# Reshaping a nanobody against a LexA DNA-binding domain

The starting design was a nanobody that laid its CDR3 loop along the target, a LexA repressor DNA-binding domain-containing protein from Streptomyces.

Target sequence: MSQRPSERQVQIMRALRTWIADHGKGPSVRQLGGLVGLCSTGSVAYQLDRLEAQGLISRSDRPWRSVRLGS

Starting nanobody: QVQLVESGGGSVQPGESLRLSCQASGRISNLVEMAWYRQAPGKQRELVARIDLEGETNYGDSAWGRFTISRDNTRNTVYLQMTSLNVEDTAVYYCNGAKFRLGGTFSLEPYWGRGTQVTVSS

Here is the predicted structure of the unmutated complex.
């Protein structure tokens, strides 16, 4: 079944695109939380888990593990 | 991993139209934006058209007013309708898609097709 991003997911993705356009690089997770009004890292992590589950972002892995770039 | 395959290229005469298609192996609804780029011999690759998740479009100077980008999520396809073609539009046209990636910070992860040749000659 086709899935559309939720309004919240669209807000997050637009904020990311705007930030990257303005700064030439992406924000950190903490910067994103501040940008979209999520007050805690837990709230941001929850939204990111949902985005990843919907296929709207990919993750290079957790910050405690190596990132597999170029593989 | 997303694979993009272009089709619809070919040889046409000036003033004619072509429609390019780009088929994705994954769902294009998962891509934050899709775009067409082109590269003529001896020139740098340039943006032709871009379309985001919500259908908002942007066009490069060379394409404005003549080309239209659209996407069809049910067919998993992005299109470039080209009209009023001239010899300067001769190039390899590349499909591009982008998906957000989180590492230490967010970034856009690009995916590129192999390209399709468009040749405009009298």
């Amino acid at each position: 079944m086709s899935q559309r991003p939720s309004e919240r997911q669209v807000q997050i993705m637009r904020a990311l695109r705007t930030w990257i356009a303005d700064h030439g690089k992406g924000p950190s997770v903490r910067q994103l939380g501040g940008l979209v009004g999520l007050c805690s890292t837990g709230s941001v992590a929850y939204q990111l888990d949902r985005l990843e589950a919907q296929g709207l972002i990919s993750r290079s892995d957790r910050p405690w593990r190596s990132v597999r770039l170029g593989s | 991993q997303v694979q993009l395959v272009e089709s619809g290229g070919g040889s046409v005469q000036p003033g004619e139209s072509l429609r390019l298609s780009c088929q994705a192996s994954g769902r294009i609804s998962n891509l934050v934006e899709m775009a067409w780029y082109r590269q003529a011999p001896g020139k740098q690759r340039e943006l032709v058209a871009r379309i985001d998740l919500e259908g908002e479009t942007n066009y490069g100077d060379s394409a404005w007013g003549r080309f239209t980008i659209s996407r069809d999520n049910t067919r998993n396809t992005v299109y470039l309708q080209m009209t009023s073609l001239n010899v300067e539009d001769t190039a390899v046209y590349y499909c591009n898609g982008a998906k957000f990636r989180l590492g230490g910070t967010f970034s856009l992860e690009p995916y590129w097709g192999r390209g399709t040749q468009v040749t405009v000659s009298s």

Residues are numbered sequentially along each chain, without an antibody numbering scheme. Every structure and outcome here was computed, and none was confirmed by experiment.

In CDR3, the binder's F100 lay against target M13, L16, R17, I20 and I57, while its F106 reached target L16, P27, S28, V29, L32 and L48. The loop's backbone hydrogen-bonded to target G26, P27, S58 and S60. In CDR2, binder D52 and E54 formed salt bridges with target R17 and R14, respectively.

Each mutant was built on and compared with the best design so far, called the reference.

## 1. E54W+F100M

With E54W+F100M, the predicted affinity rose. In CDR2, W54 traded the salt bridge to target R14 for broader packing on target P5, V10, M13 and L56. M100 kept the phenylalanine's contacts except target R17. Covering more nonpolar surface may have outweighed the lost charge pair, though neither change was tested alone. This mutant became the reference.

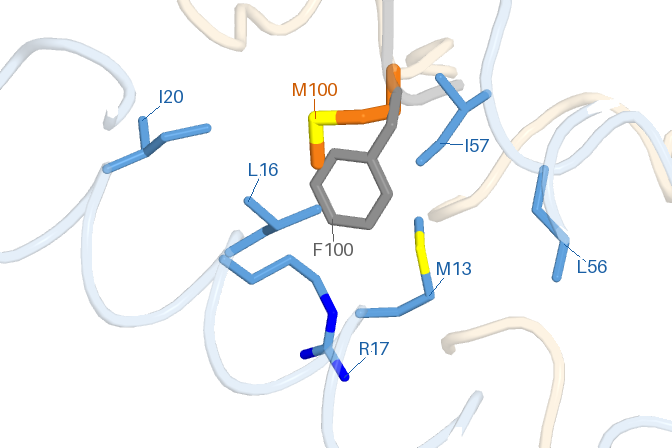
F100M near target M13, L16, I20 and I57, with the old side chain gray, the new one orange and target residues blue. Here and below, any dashes link polar atoms that lie close in one sampled model; the discussion ignores those that don't recur across predictions.

## 2. L102I+F106L

After L102I+F106L, the binder was expected to bind far more loosely. In the reference, L102 rested on target V29 and R59, and F106 filled a largely hydrophobic pocket. The mutant could not be placed reliably, which suggested that greasiness alone was insufficient at one or both positions.

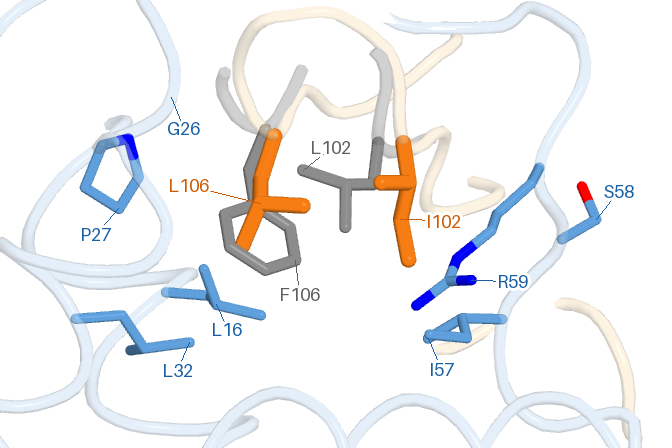
L102I and F106L near target L16, P27, L32 and I57.

## 3. L102D+F106Y

Carrying L102D+F106Y, the binder was predicted to attach far less firmly. Again, no trustworthy binding arrangement emerged. Both changes put polar groups where hydrocarbon had met the target, and burying a carboxylate or hydroxyl without a partner is generally costly.

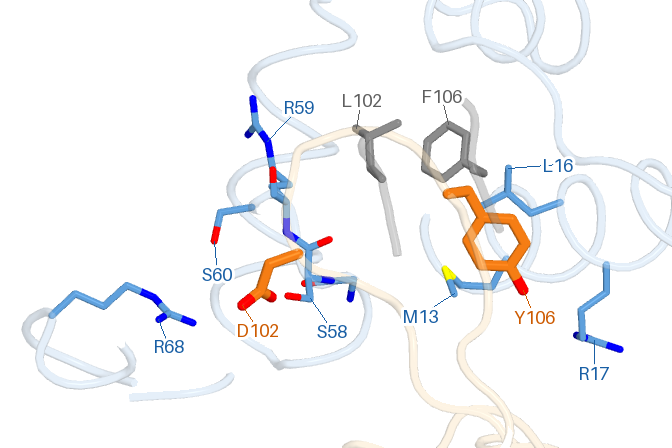
L102D and F106Y, laid onto the reference pose, near target L16, I57, S58 and R59.

## 4. R101W+L102Q

When R101W+L102Q was modeled, the complex was destabilized. W101 extended the arginine's contact with target S58 to S60 and P63. Q102 gained a hydrogen bond to target R59 but left V29, and binder F106 lost target S28 and I57. The new contacts apparently did not repay the lost packing.

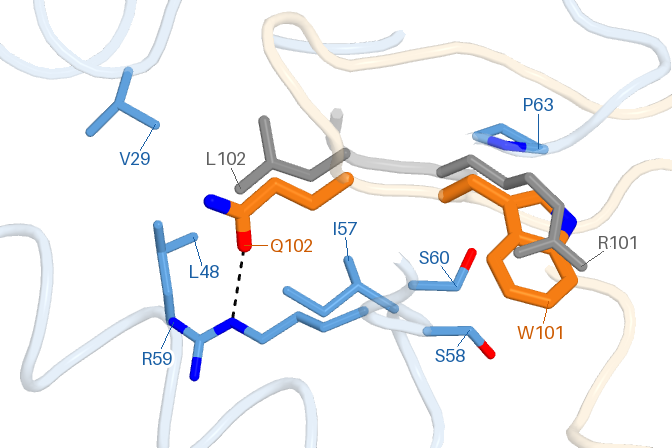
R101W and L102Q near target V29, S58, R59 and P63.

## 5. I28H

With I28H, the computed affinity rose. Neither isoleucine nor histidine at this CDR1 position touched the target consistently, so the contacts offered no explanation. The mutant became the reference.

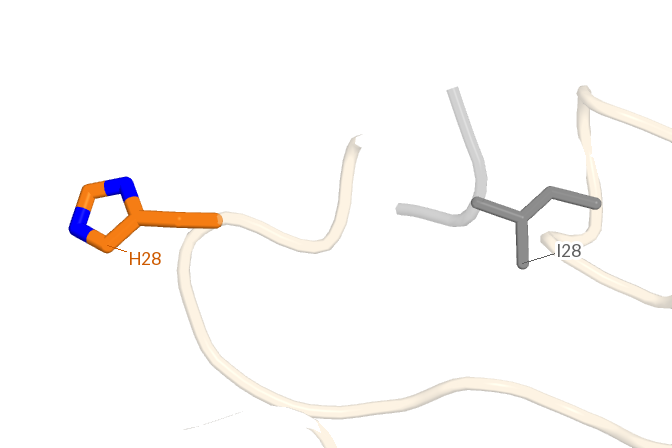
I28H, with the old binder laid onto the new pose and no target residue close enough to draw.

## 6. F106Y

After F106Y, predicted binding was far looser. The model found no dependable pose, although only one hydroxyl had been added. The phenylalanine had sat among target L16, V29, L32, L48 and I57, which probably offered that hydroxyl little room and no hydrogen-bond partner.

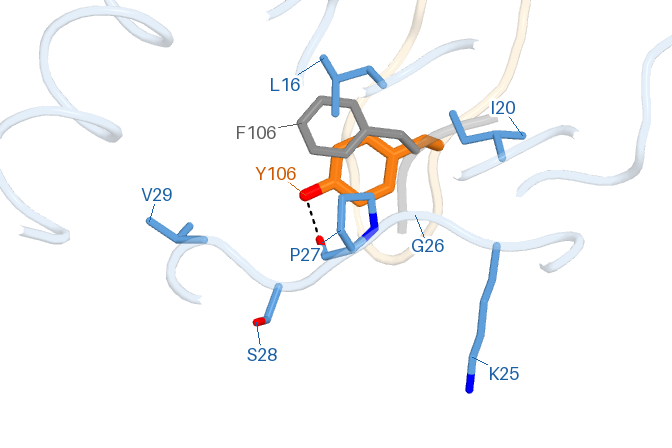
F106Y near target L16, P27, S28 and V29.

## 7. E33D+G103T

Carrying E33D+G103T, the binder was expected to attach less firmly. In CDR1, the shorter D33 kept the salt bridge to target R17 but no longer lay against its side chain. T103 only grazed target S60, and binder F106 and L108 lost target I57 and R17, respectively. Shorter reach or the loss of a flexible glycine could have been responsible.

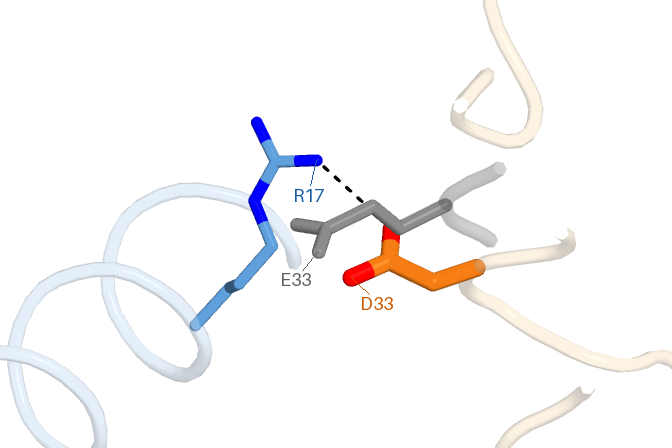
E33D beside target R17.

## 8. M100F+P110S

When M100F+P110S was modeled, the complex was greatly destabilized. F100 kept the methionine's contacts and regained target R17, while position 110 made no lasting contact either way. Elsewhere, binder V32 left target M13 and binder D52 lost a salt bridge to target R14, though other contacts formed. Removing proline may have loosened CDR3, but the two changes could not be separated.

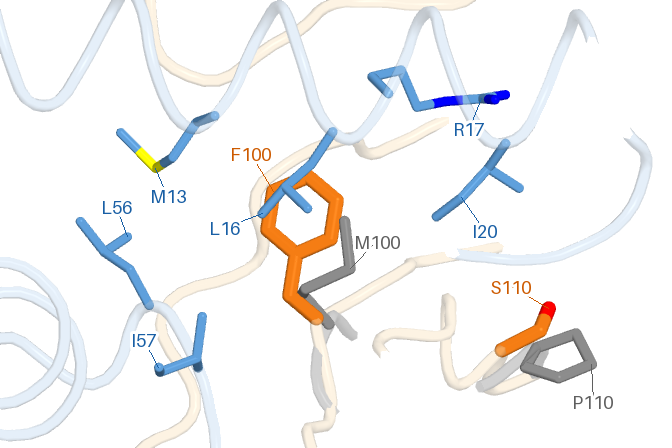
M100F and P110S, with target M13, L16, R17 and I20.

## 9. G104D

With G104D, the predicted affinity stayed about where it was. Glycine and aspartate both merely brushed target S28, so this CDR3 position seemed exposed enough to accept a charge.

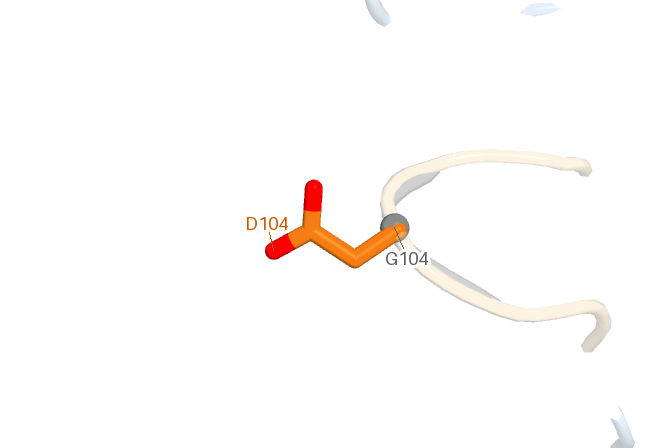
G104D, with no target residue close enough to draw.

## 10. E56Q

After E56Q, the binder was expected to bind much as before. In CDR2, glutamine still leaned on target R14 and replaced the salt bridge with a hydrogen bond. A neutral polar partner apparently served about as well.

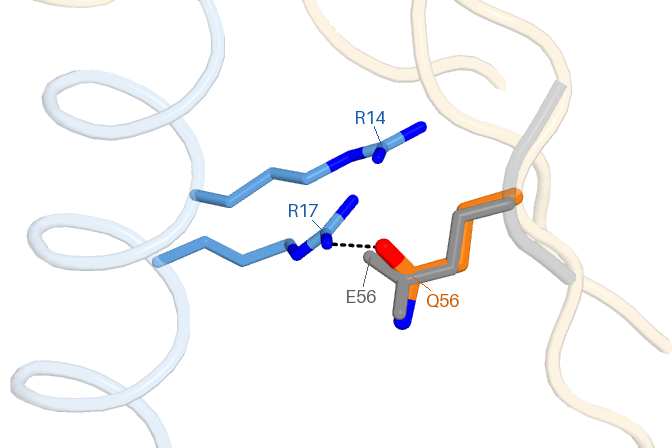
E56Q near target R14 and R17.

## 11. D52F+G104R

Carrying D52F+G104R, the binder was predicted to attach more firmly. F52 gave up the salt bridge to target R14 and settled against R17, whose flat guanidinium and long stem can suit an aromatic ring. R104 still only skimmed target S28. Binder W54 gained target R14 while leaving P5 and L56, which binder L53 and N30 picked up. The contacts pointed toward F52, but no mutant isolated it. Both changes entered the reference.

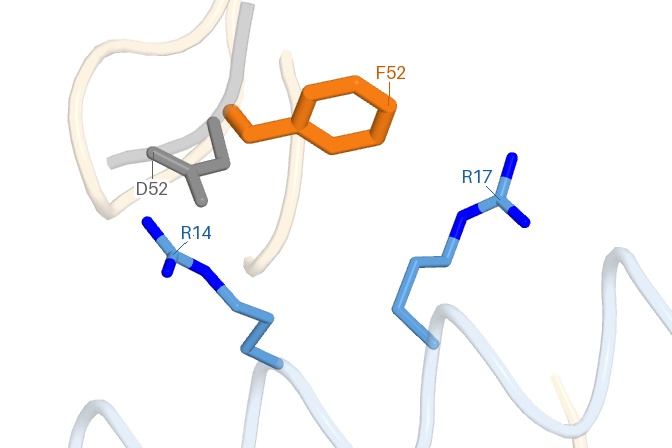
D52F near target R14 and R17.

## 12. L102F+F106L

When L102F+F106L was modeled, the complex was strongly destabilized. F102 left target V29 but reached L48, I57 and W64. L106 kept only target L16 from the phenylalanine's packing partners and lost the backbone bond to P27. A larger neighbor apparently could not compensate for an underfilled pocket.

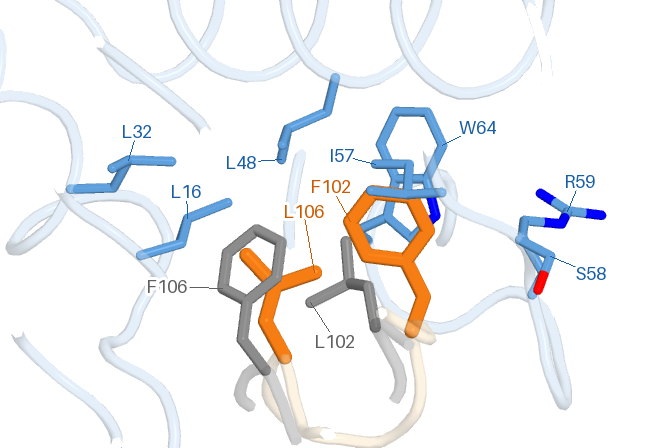
L102F and F106L near target L16, L48, I57 and W64.

## 13. R27L

With R27L, the computed affinity was essentially unchanged. This CDR1 arginine had bonded to the backbone of target M1 in the starting design, but it had no stable contact in the reference, and leucine made none either.

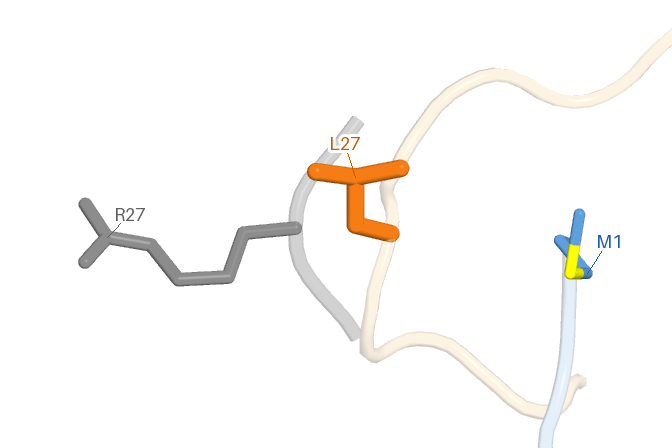
R27L near target M1, with the old binder laid onto the new pose.

## 14. F106S+S107G

After F106S+S107G, the binder was expected to bind far more loosely. The pose shifted, and S106 touched only target K25, losing the pocket and both backbone bonds. Binder L102 and T105 also lost packing partners, while position 107 stayed at the fringe of target I20. Removal of the ring was the likelier cause.

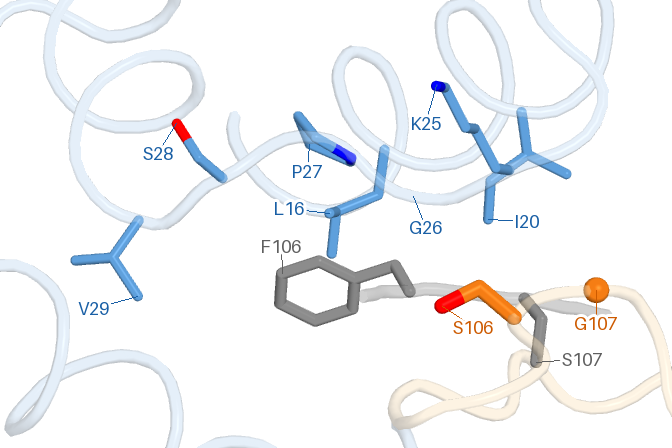
F106S and S107G near target I20, K25, P27 and V29.

## 15. R27V+L102S

Carrying R27V+L102S, the binder was predicted to attach less firmly. Position 27 remained without a steady contact. S102 preserved the backbone bonds to target S58 and S60 but no longer packed against V29 or R59, suggesting that the leucine side chain contributed beyond the backbone pairing.

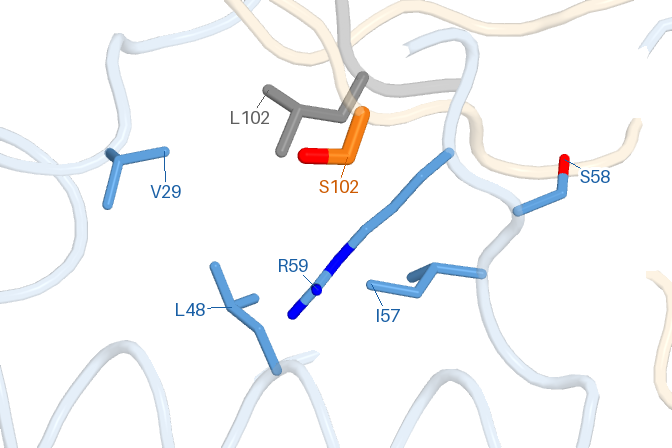
L102S near target V29, S58 and R59.

## 16. L102N

When L102N was modeled, the complex was destabilized. Asparagine kept the backbone bonds and added a hydrogen bond to target E52, but lost the packing on V29 and R59. Although several contacts elsewhere rearranged, this single change supported a preference for leucine's nonpolar bulk.

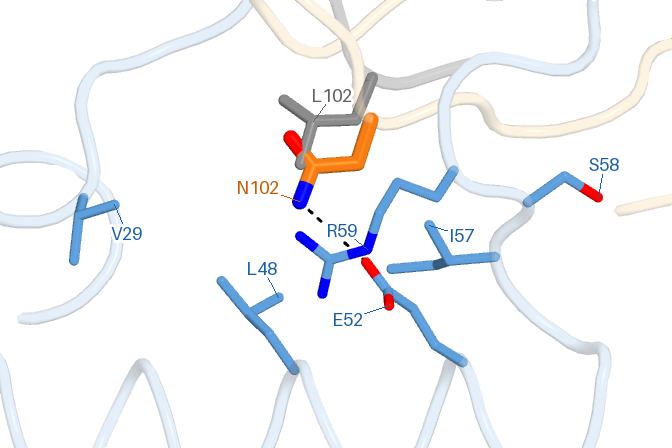
L102N near target V29, E52 and R59.

## 17. N30S+S107V

With N30S+S107V, the predicted affinity held roughly steady. In CDR1, S30 still touched target L56 but lost the hydrogen bond to the backbone of target Q54. V107 gave up a marginal contact with target I20. Both interactions seemed dispensable, so nothing was gained and the reference stood.

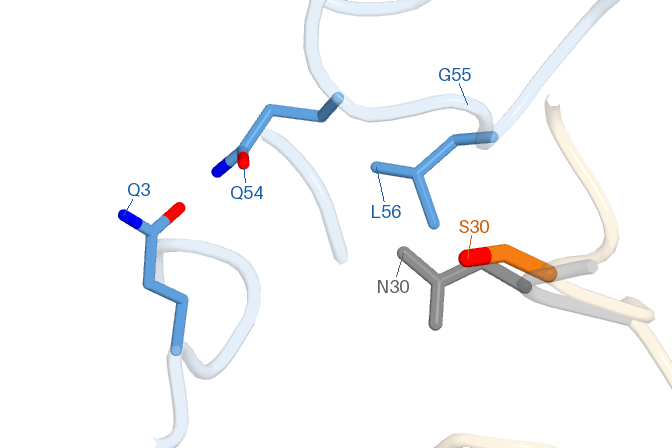
N30S near target Q54, G55 and L56.

## 18. V32Y

After V32Y, the binder was expected to bind more loosely. In CDR1, tyrosine retained valine's contact with target M13, bonded to its backbone and reached R17. However, binder N30, L53 and W54 lost target L56, P5 and R17, respectively. Despite some new contacts, the large ring may have crowded its neighbors.

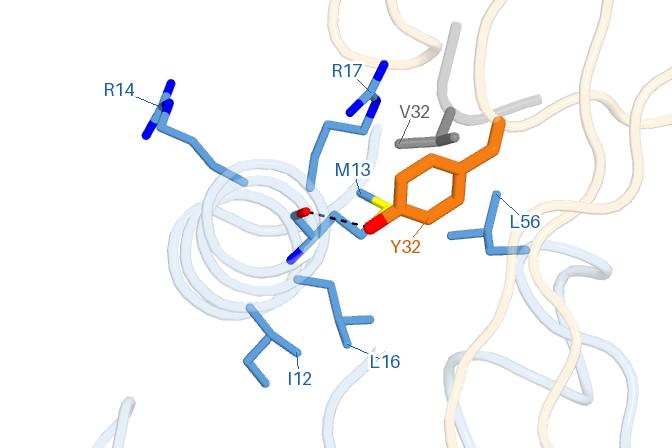
V32Y near target M13 and R17.

## What this target wants from a binder

The best design came from mutant 11 and carried I28H+D52F+E54W+F100M+G104R. It was predicted to bind far better than the start, with a confidently modeled interface.

Final nanobody: QVQLVESGGGSVQPGESLRLSCQASGRHSNLVEMAWYRQAPGKQRELVARIFLWGETNYGDSAWGRFTISRDNTRNTVYLQMTSLNVEDTAVYYCNGAKMRLGRTFSLEPYWGRGTQVTVSS

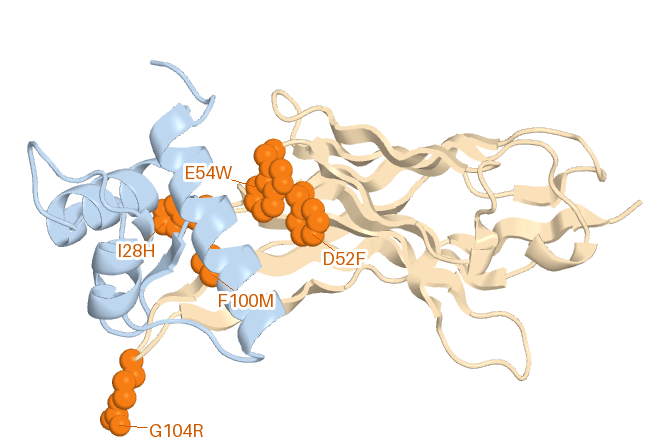
The final complex, with the target pale blue, the binder pale orange and the changed side chains as orange spheres.

The predictions favored a CDR3 that paired its backbone with target G26, P27, S58 and S60 and presented well-fitted hydrophobic side chains. Binder position 106 called for phenylalanine in the pocket of target L16, V29, L32 and L48; every mutant replacing it fared far worse. Leucine was preferred at 102, against target V29 and R59. Methionine at 100 suited target M13, L16, I20 and I57, although it was never tested alone.

Along the target helix bearing V10, M13, R14 and R17, the favored designs placed aromatics at binder positions 52 and 54, with a small valine at 32 and glutamate at 33 pairing with target R17. Histidine was favored at 28 for unexplained reasons, and binder positions 27, 30, 56, 104 and 107 appeared tolerant.

The predictions argued against shrinking the ring at 106 or adding a hydroxyl to it, making 102 polar, and putting a bulky ring at 32. They also gave reason for caution about replacing binder P110 or G103. New hydrogen bonds did not appear to compensate for disturbed packing.